Client: One arginine on a strand of the target stands out, hydrogen bonding with the backbone of the binder's first helix and the loop after it. The target is the liver-like fatty acid-binding protein 2 from Ciona, or possibly one domain of it.

Target sequence: MEFVGTWMLKEQVGYEEFMKLMGVPEQYIAAGKNAPVTLKVECSDGENFVVTTTTGPKSWTDTFKVGEPATICGPGQRPINTVVHLVDGKLTGEYEIGGTNLQACRQVVGDKLHDILSTEGITFKRIFDRQ

Starting minibinder, 66 residues: SFEEITEEEKDEIKVVLKRFKGLMFSDADAEAIERVTKVMRNAKNAKEFIEKATKELDKIAREAQQ

Consultant: That is the target's Arg78, and its partners are the backbones of binder Leu23, Met24, Ser26 and Ala28. Beside them, binder Phe25 sits among hydrophobic target residues. All the structures and binding outcomes here come from computation, not experiment.

Client: What does A28I+A61R do? The binder's loop residue Ala28 lies against target Tyr28 and bonds to Arg78, while Ala61 in helix 3 grazes target Gln27.

Consultant: Predicted binding is reduced, and the mutant has no reliable placement on the target. Isoleucine may crowd the loop, but the two mutations can't be separated.

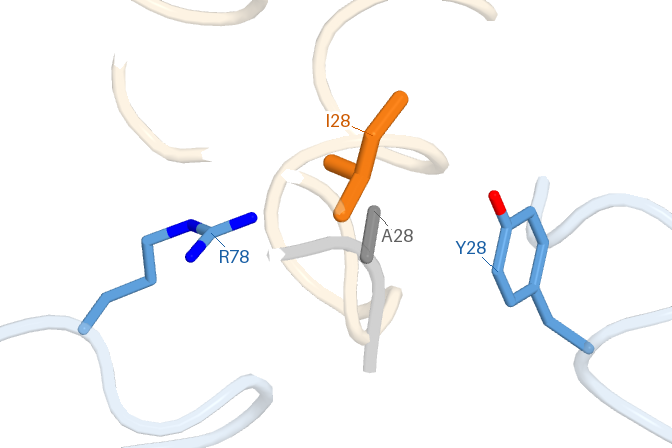
A28I near target Tyr28 and Arg78, with the old side chain in gray, the new one in orange and target residues in blue. The close-ups each come from a single predicted structure, whose polar contacts are dashed; a bond that most other predictions lack is treated as absent in the text.

Client: And M24L? Met24, in helix 1, touches target Ile97 and bonds to Arg78 through its backbone.

Consultant: It is predicted to be beneficial, so this mutant becomes the baseline. Leu24 keeps the same contacts, which leaves the gain unexplained by them. Perhaps the less flexible leucine gives up less freedom on settling against Ile97.

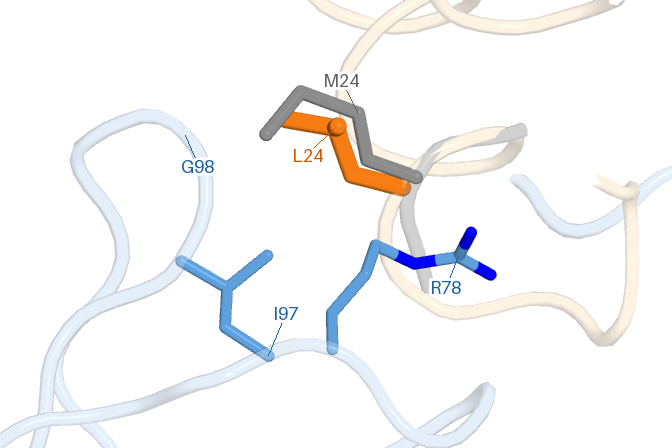
M24L with target Arg78, Ile97 and Gly98.

Client: What about A28L alone, where the alanine meets target Tyr28 and Arg78?

Consultant: Predicted binding is greatly reduced, with no trustworthy complex to inspect. Taken with the isoleucine mutant, this suggests the loop has little room for bulk where its backbone approaches Arg78.

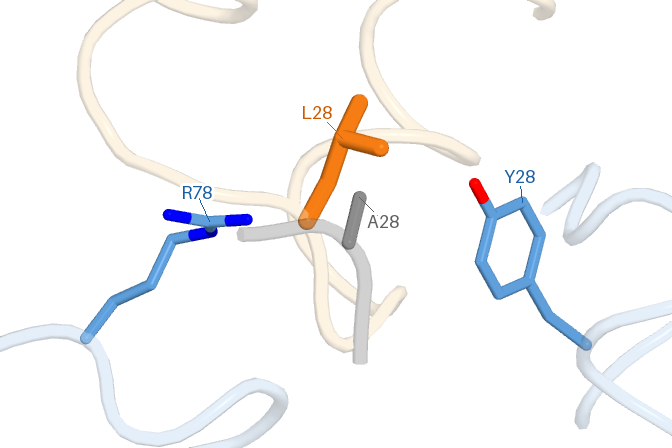
A28L beside target Tyr28 and Arg78.

Client: How does F25Q+I60R fare? Phe25, in helix 1, contacts target Phe18, Met19, Met22, Val24, Pro75, Ile97, Leu102 and Leu117. Ile60, in helix 3, only brushes Tyr28.

Consultant: The pair is predicted to be strongly deleterious, and the binding mode becomes uncertain. A polar amide is probably a poor match for that greasy pocket, though Arg60 could also disturb the binder's fold.

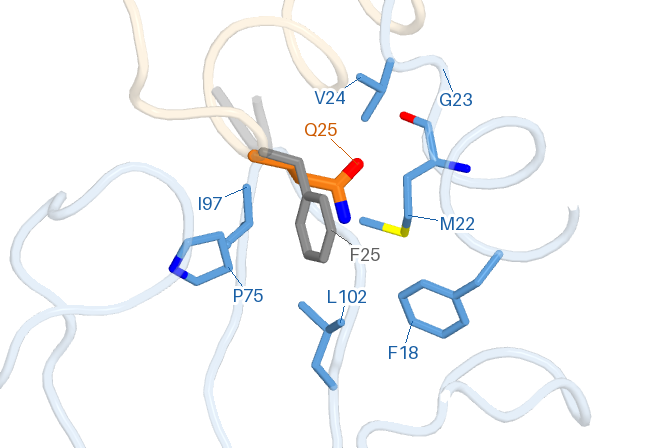
F25Q, overlaid on the earlier pose, among target Phe18, Met22, Val24, Pro75, Ile97 and Leu102.

Client: Take D29P+K55A. Neither Asp29 in the binder's loop nor Lys55 in helix 3 has a stable contact with the target.

Consultant: Predicted binding is essentially unchanged, and the baseline stays. Pro29 just reaches target Tyr28, and Ala55 remains out of contact. Both seem too peripheral to matter much.

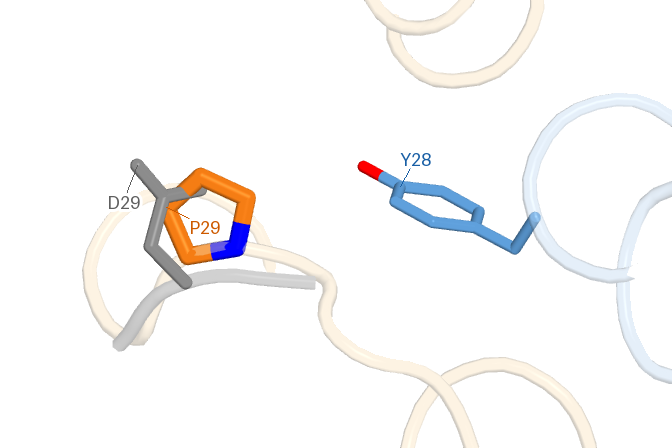
D29P near target Tyr28.

Client: What happens with L24I+F25Y+A28E? Leu24 touches target Ile97, Phe25 fills the pocket, and Ala28 adjoins Tyr28. The backbones at 24 and 28 also hold Arg78.

Consultant: This is predicted to be highly deleterious, and no dependable arrangement emerges. Each mutation is suspect: isoleucine branches next to the backbone, tyrosine brings a hydroxyl into nonpolar surroundings, and glutamate enlarges position 28.

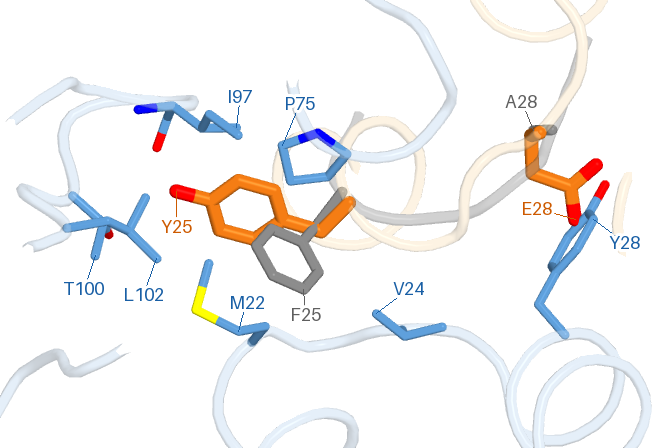
F25Y and A28E, superimposed on the earlier pose, with target Met22, Val24, Tyr28, Pro75, Ile97 and Leu102.

Client: And K21L+L24R+A64W? Lys21, in helix 1, lies along target Met22 and Gly98 and hydrogen bonds to Thr100. Leu24 meets Ile97 and Arg78, and Ala64 in helix 3 touches Gln27 and Tyr28.

Consultant: Predicted binding is sharply reduced, without a credible docked structure. Leucine cannot make the side-chain bond to Thr100, Arg24 would put positive charge near Arg78, and tryptophan is far larger than alanine. Any of these could be responsible.

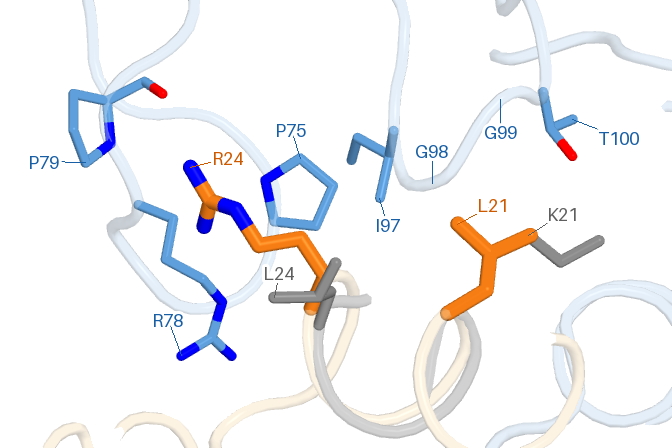
K21L and L24R, placed on the earlier pose, near target Arg78, Ile97, Gly98 and Thr100.

Client: What of K18Q+L24V+F25H? Lys18, in helix 1, skims target Leu21, Met22 and Gly23, while Leu24 leans on Ile97 and Phe25 occupies the pocket.

Consultant: Together they are predicted to be very deleterious, and the binder's position is unresolved. Valine may fall short of Ile97, and histidine, though aromatic, is much more polar than phenylalanine. Gln18's own effect is unknown.

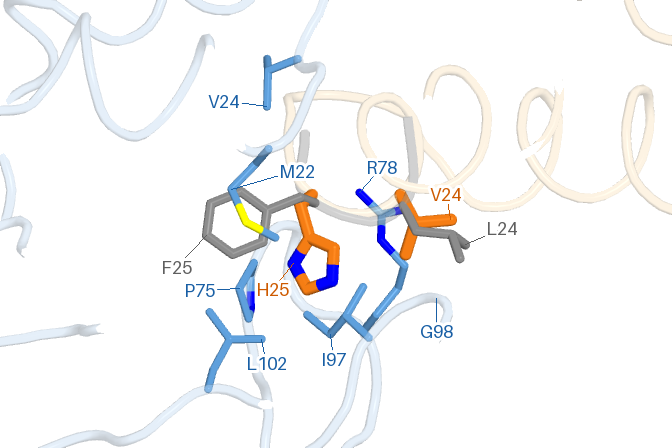
F25H and L24V, mapped onto the earlier pose, with target Met22, Val24, Pro75, Arg78, Ile97 and Leu102.

Client: Consider K21W+G22V+Q65L. Lys21 bonds to target Thr100, binder Gly22 forms a backbone-to-backbone hydrogen bond with target Met22, and Gln65 in helix 3 touches Gln27.

Consultant: Predicted binding is much reduced, and the complex can't be modelled with confidence. Glycine allows close approach and unusual backbone angles at a helix end, which valine may prevent. Losing the lysine is another candidate.

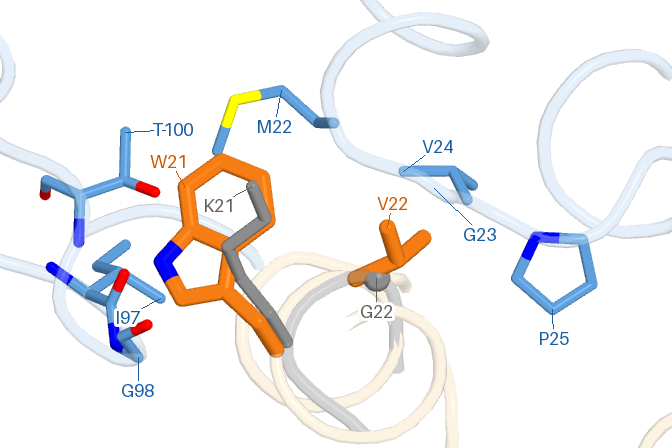
K21W and G22V, set on the earlier pose, near target Met22, Gly23, Val24, Gly98 and Thr100.

Client: How about G22M+F25N+S26W? Gly22 bonds to target Met22 and Phe25 is in the pocket. Ser26, in the loop, touches Tyr28 and bonds to Arg78 through its backbone.

Consultant: The combination is predicted to be severely deleterious, again with no settled binding mode. It enlarges two small residues close to the target and puts a short polar one in the pocket, so several explanations are plausible.

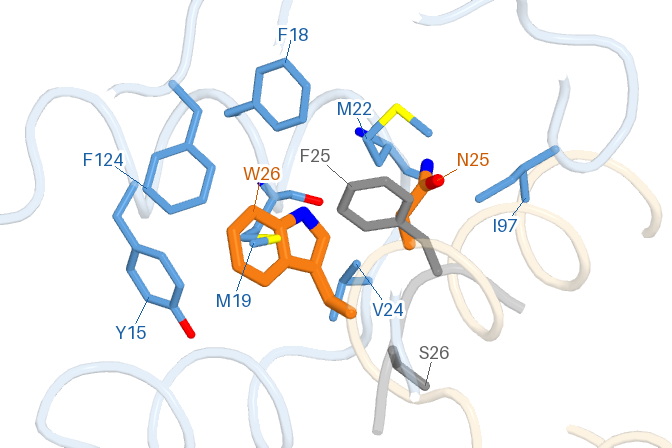
F25N and S26W, overlaid on the earlier pose, with target Phe18, Met19, Met22, Val24 and Ile97.

Client: And L24T by itself, replacing the leucine that meets target Ile97 and Arg78?

Consultant: Predicted binding is greatly reduced, and no convincing fit appears. Threonine is short, polar and branched at its beta carbon. Since methionine and leucine are both accepted, I infer that this position needs hydrophobic reach toward Ile97, perhaps without branching beside the backbone.

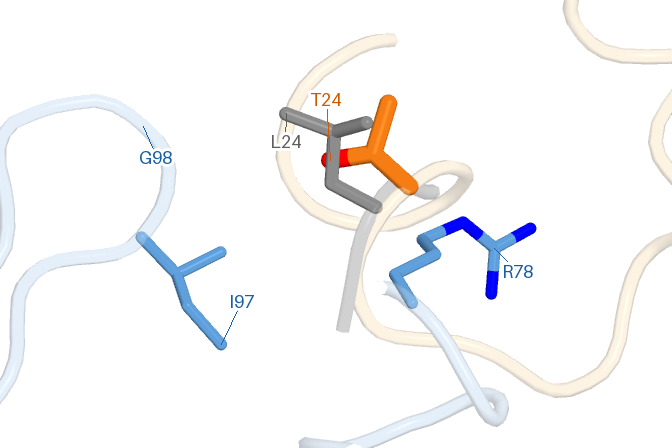
L24T with target Arg78, Ile97 and Gly98.

Client: What does K21R+A61M do? Lys21 contacts target Met22, Gly98 and Thr100, and Ala61 only grazes Gln27.

Consultant: Predicted binding is improved, making this the baseline, with Leu24 retained. Arg21 keeps Met22 and Thr100 and adds hydrogen bonds to the backbone of target Leu21 and Met22. Met61 now rests against target Pro25, while binder Phe25 loses touch with Phe18, Met19 and Val24. Arginine's broad guanidinium group can bridge several acceptors, and methionine adds nonpolar contact, so either or both may help.

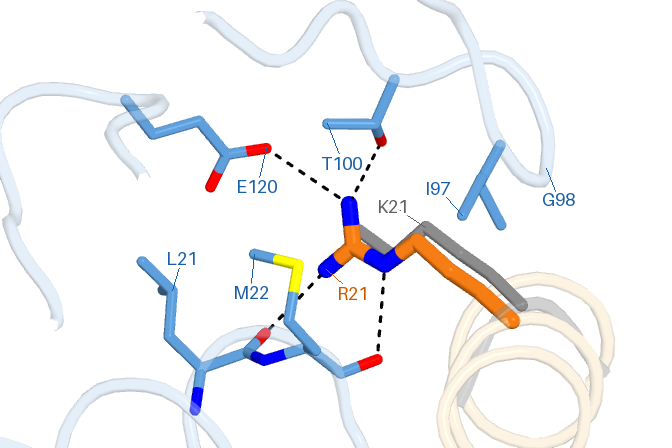
K21R among target Leu21, Met22, Ile97, Gly98 and Thr100.

Client: Then what about R21A+M61Y? Arg21 bonds to target Leu21, Met22 and Thr100, and Met61 touches Pro25.

Consultant: It is predicted to be strongly deleterious, leaving the placement in doubt. Alanine can make none of arginine's side-chain hydrogen bonds, a likely cost, though a rigid tyrosine ring might also fit badly by Pro25.

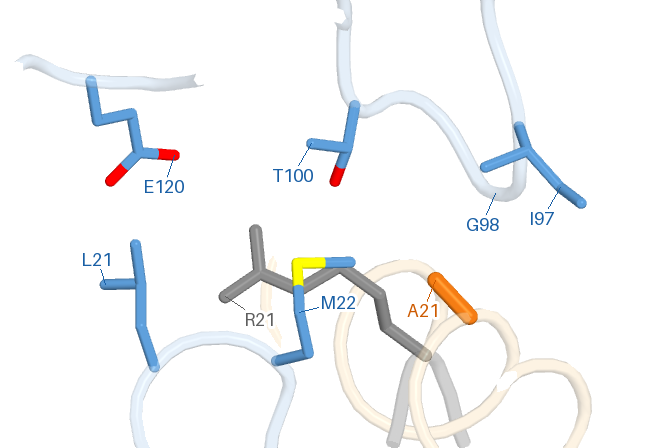
R21A with target Leu21, Met22, Ile97, Gly98 and Thr100.

Client: And F25M? In this baseline, Phe25 contacts target Met22, Pro75, Ile97 and Leu102.

Consultant: That is predicted to be about neutral, so the baseline keeps phenylalanine. Met25 holds Met22, Pro75 and Ile97 but not Leu102, and binder Leu23 loses a contact with target Pro25. Apparently a long nonpolar chain can stand in for the ring.

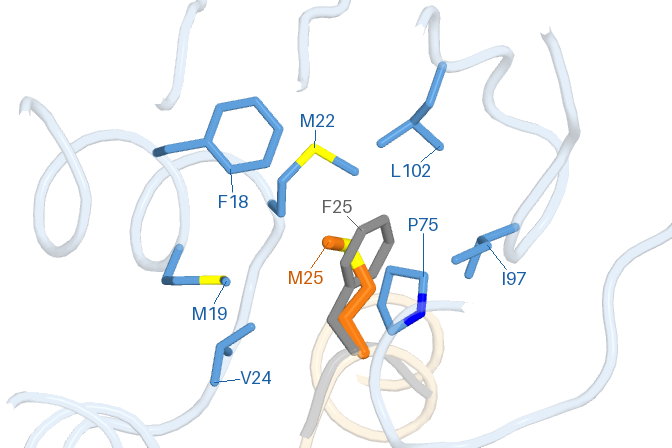
F25M among target Phe18, Met22, Val24, Pro75, Ile97 and Leu102.

Client: How does R21I+L23A+S26I compare? Arg21 bonds to target Leu21, Met22 and Thr100. Leu23 in helix 1 touches Pro25, Ser26 touches Tyr28, and both their backbones bind Arg78.

Consultant: Predicted binding is heavily reduced, with no reliable structure of the complex. As in the other mutants with a nonpolar residue at 21, side-chain hydrogen bonding there is impossible. Trimming Leu23 or crowding position 26 could matter too.

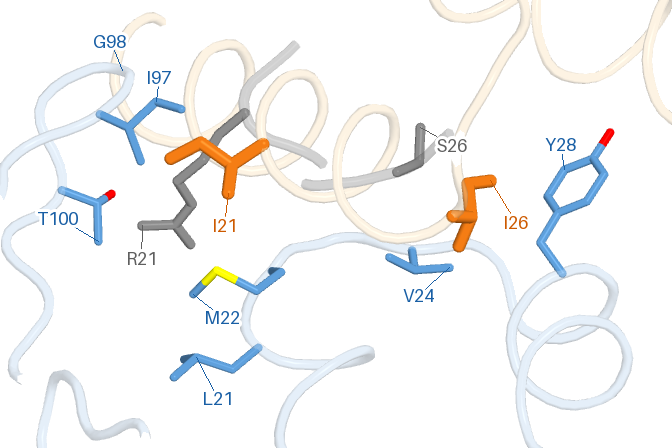
R21I and S26I near target Leu21, Met22, Tyr28, Gly98 and Thr100.

Client: What about K18R+L24G+F25L? Lys18 lies against target Gly23, Leu24 engages Arg78 and Ile97, and Phe25 meets Met22, Pro75, Ile97 and Leu102.

Consultant: This mutant is predicted to be very deleterious. Arg18 keeps Gly23 and gains a bond to the backbone of target Lys20, and Arg21 picks up Ile97. But Gly24 only brushes Gly76 and Gln77, and Leu25 touches Met22, Val24 and Pro75 without reaching Ile97 or Leu102. Arg78 loses its bonds to the backbone at binder positions 23, 24, 26 and 28. Those bonds may depend on the side chains at 24 and 25 seating the segment properly.

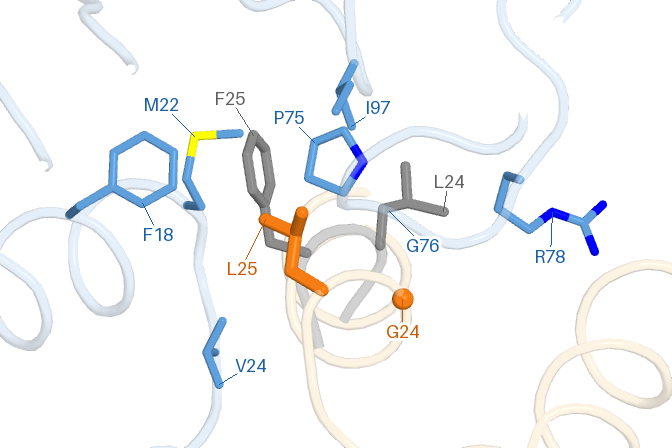
F25L and L24G with target Met22, Val24, Pro75, Gly76, Arg78 and Ile97.

Client: And F25M+D27P+A30D? Phe25 is in the pocket, loop residue Asp27 skims target Tyr28, Gly76 and Arg78, and Ala30 in helix 2 grazes Arg78.

Consultant: Here predicted binding is improved, and all three mutations enter the baseline. Met25 contacts Met22, Pro75 and Ile97 and forms a backbone-to-backbone bond with Gly76. Pro27 lies against Tyr28, and Asp30 makes a salt bridge with Arg78. Arg21 gains Ile97 and Gly98, while Leu23 lets go of Pro25 and Arg78. Since F25M alone is neutral, the gain probably involves the charge pairing, a loop stiffened by proline, or their interplay with Met25.

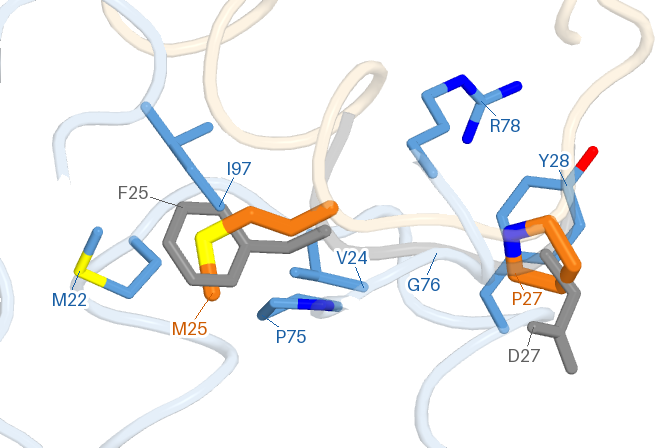
F25M and D27P with target Met22, Tyr28, Pro75, Gly76, Arg78 and Ile97.

Client: Which design is best overall?

Consultant: That one, carrying K21R+M24L+F25M+D27P+A30D+A61M. Its predicted binding is greatly improved over the start, and its interface is modelled with confidence.

Final sequence: SFEEITEEEKDEIKVVLKRFRGLLMSPADDEAIERVTKVMRNAKNAKEFIEKATKELDKIMREAQQ

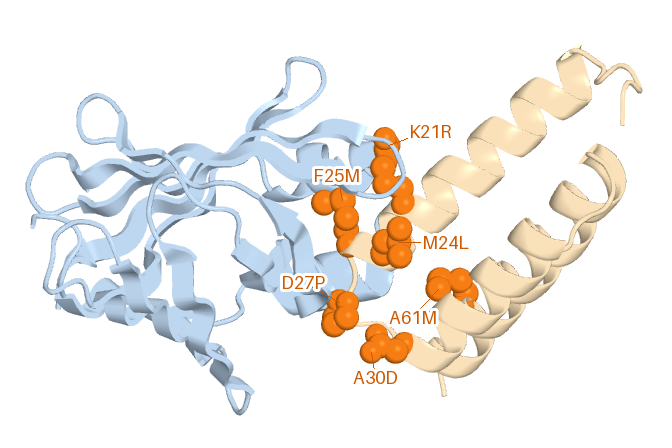
The whole final complex, with the target in pale blue, the binder in pale orange and side chains that differ from the start as orange spheres.

Client: So what does this target want from a binder?

Consultant: The predictions favor a helix end and loop that offer backbone hydrogen bonds to target Arg78 from binder positions 24, 26 and 28, with Ile33 alongside. They favor leucine at 24 against Ile97, and phenylalanine or methionine at 25, among Met22, Pro75 and Ile97. The best design also has Arg21 bridging the target's backbone and Thr100, Pro27 against Tyr28, Asp30 paired with Arg78, and Met61 against Pro25, although none of these is tested alone.

They argue most directly against threonine at 24 and a bulky residue such as leucine at 28. On weaker evidence from combined mutations, they also disfavor other short, beta-branched or charged residues at 24, polar ones at 25, nonpolar ones at 21, and enlarging Gly22 or Ser26.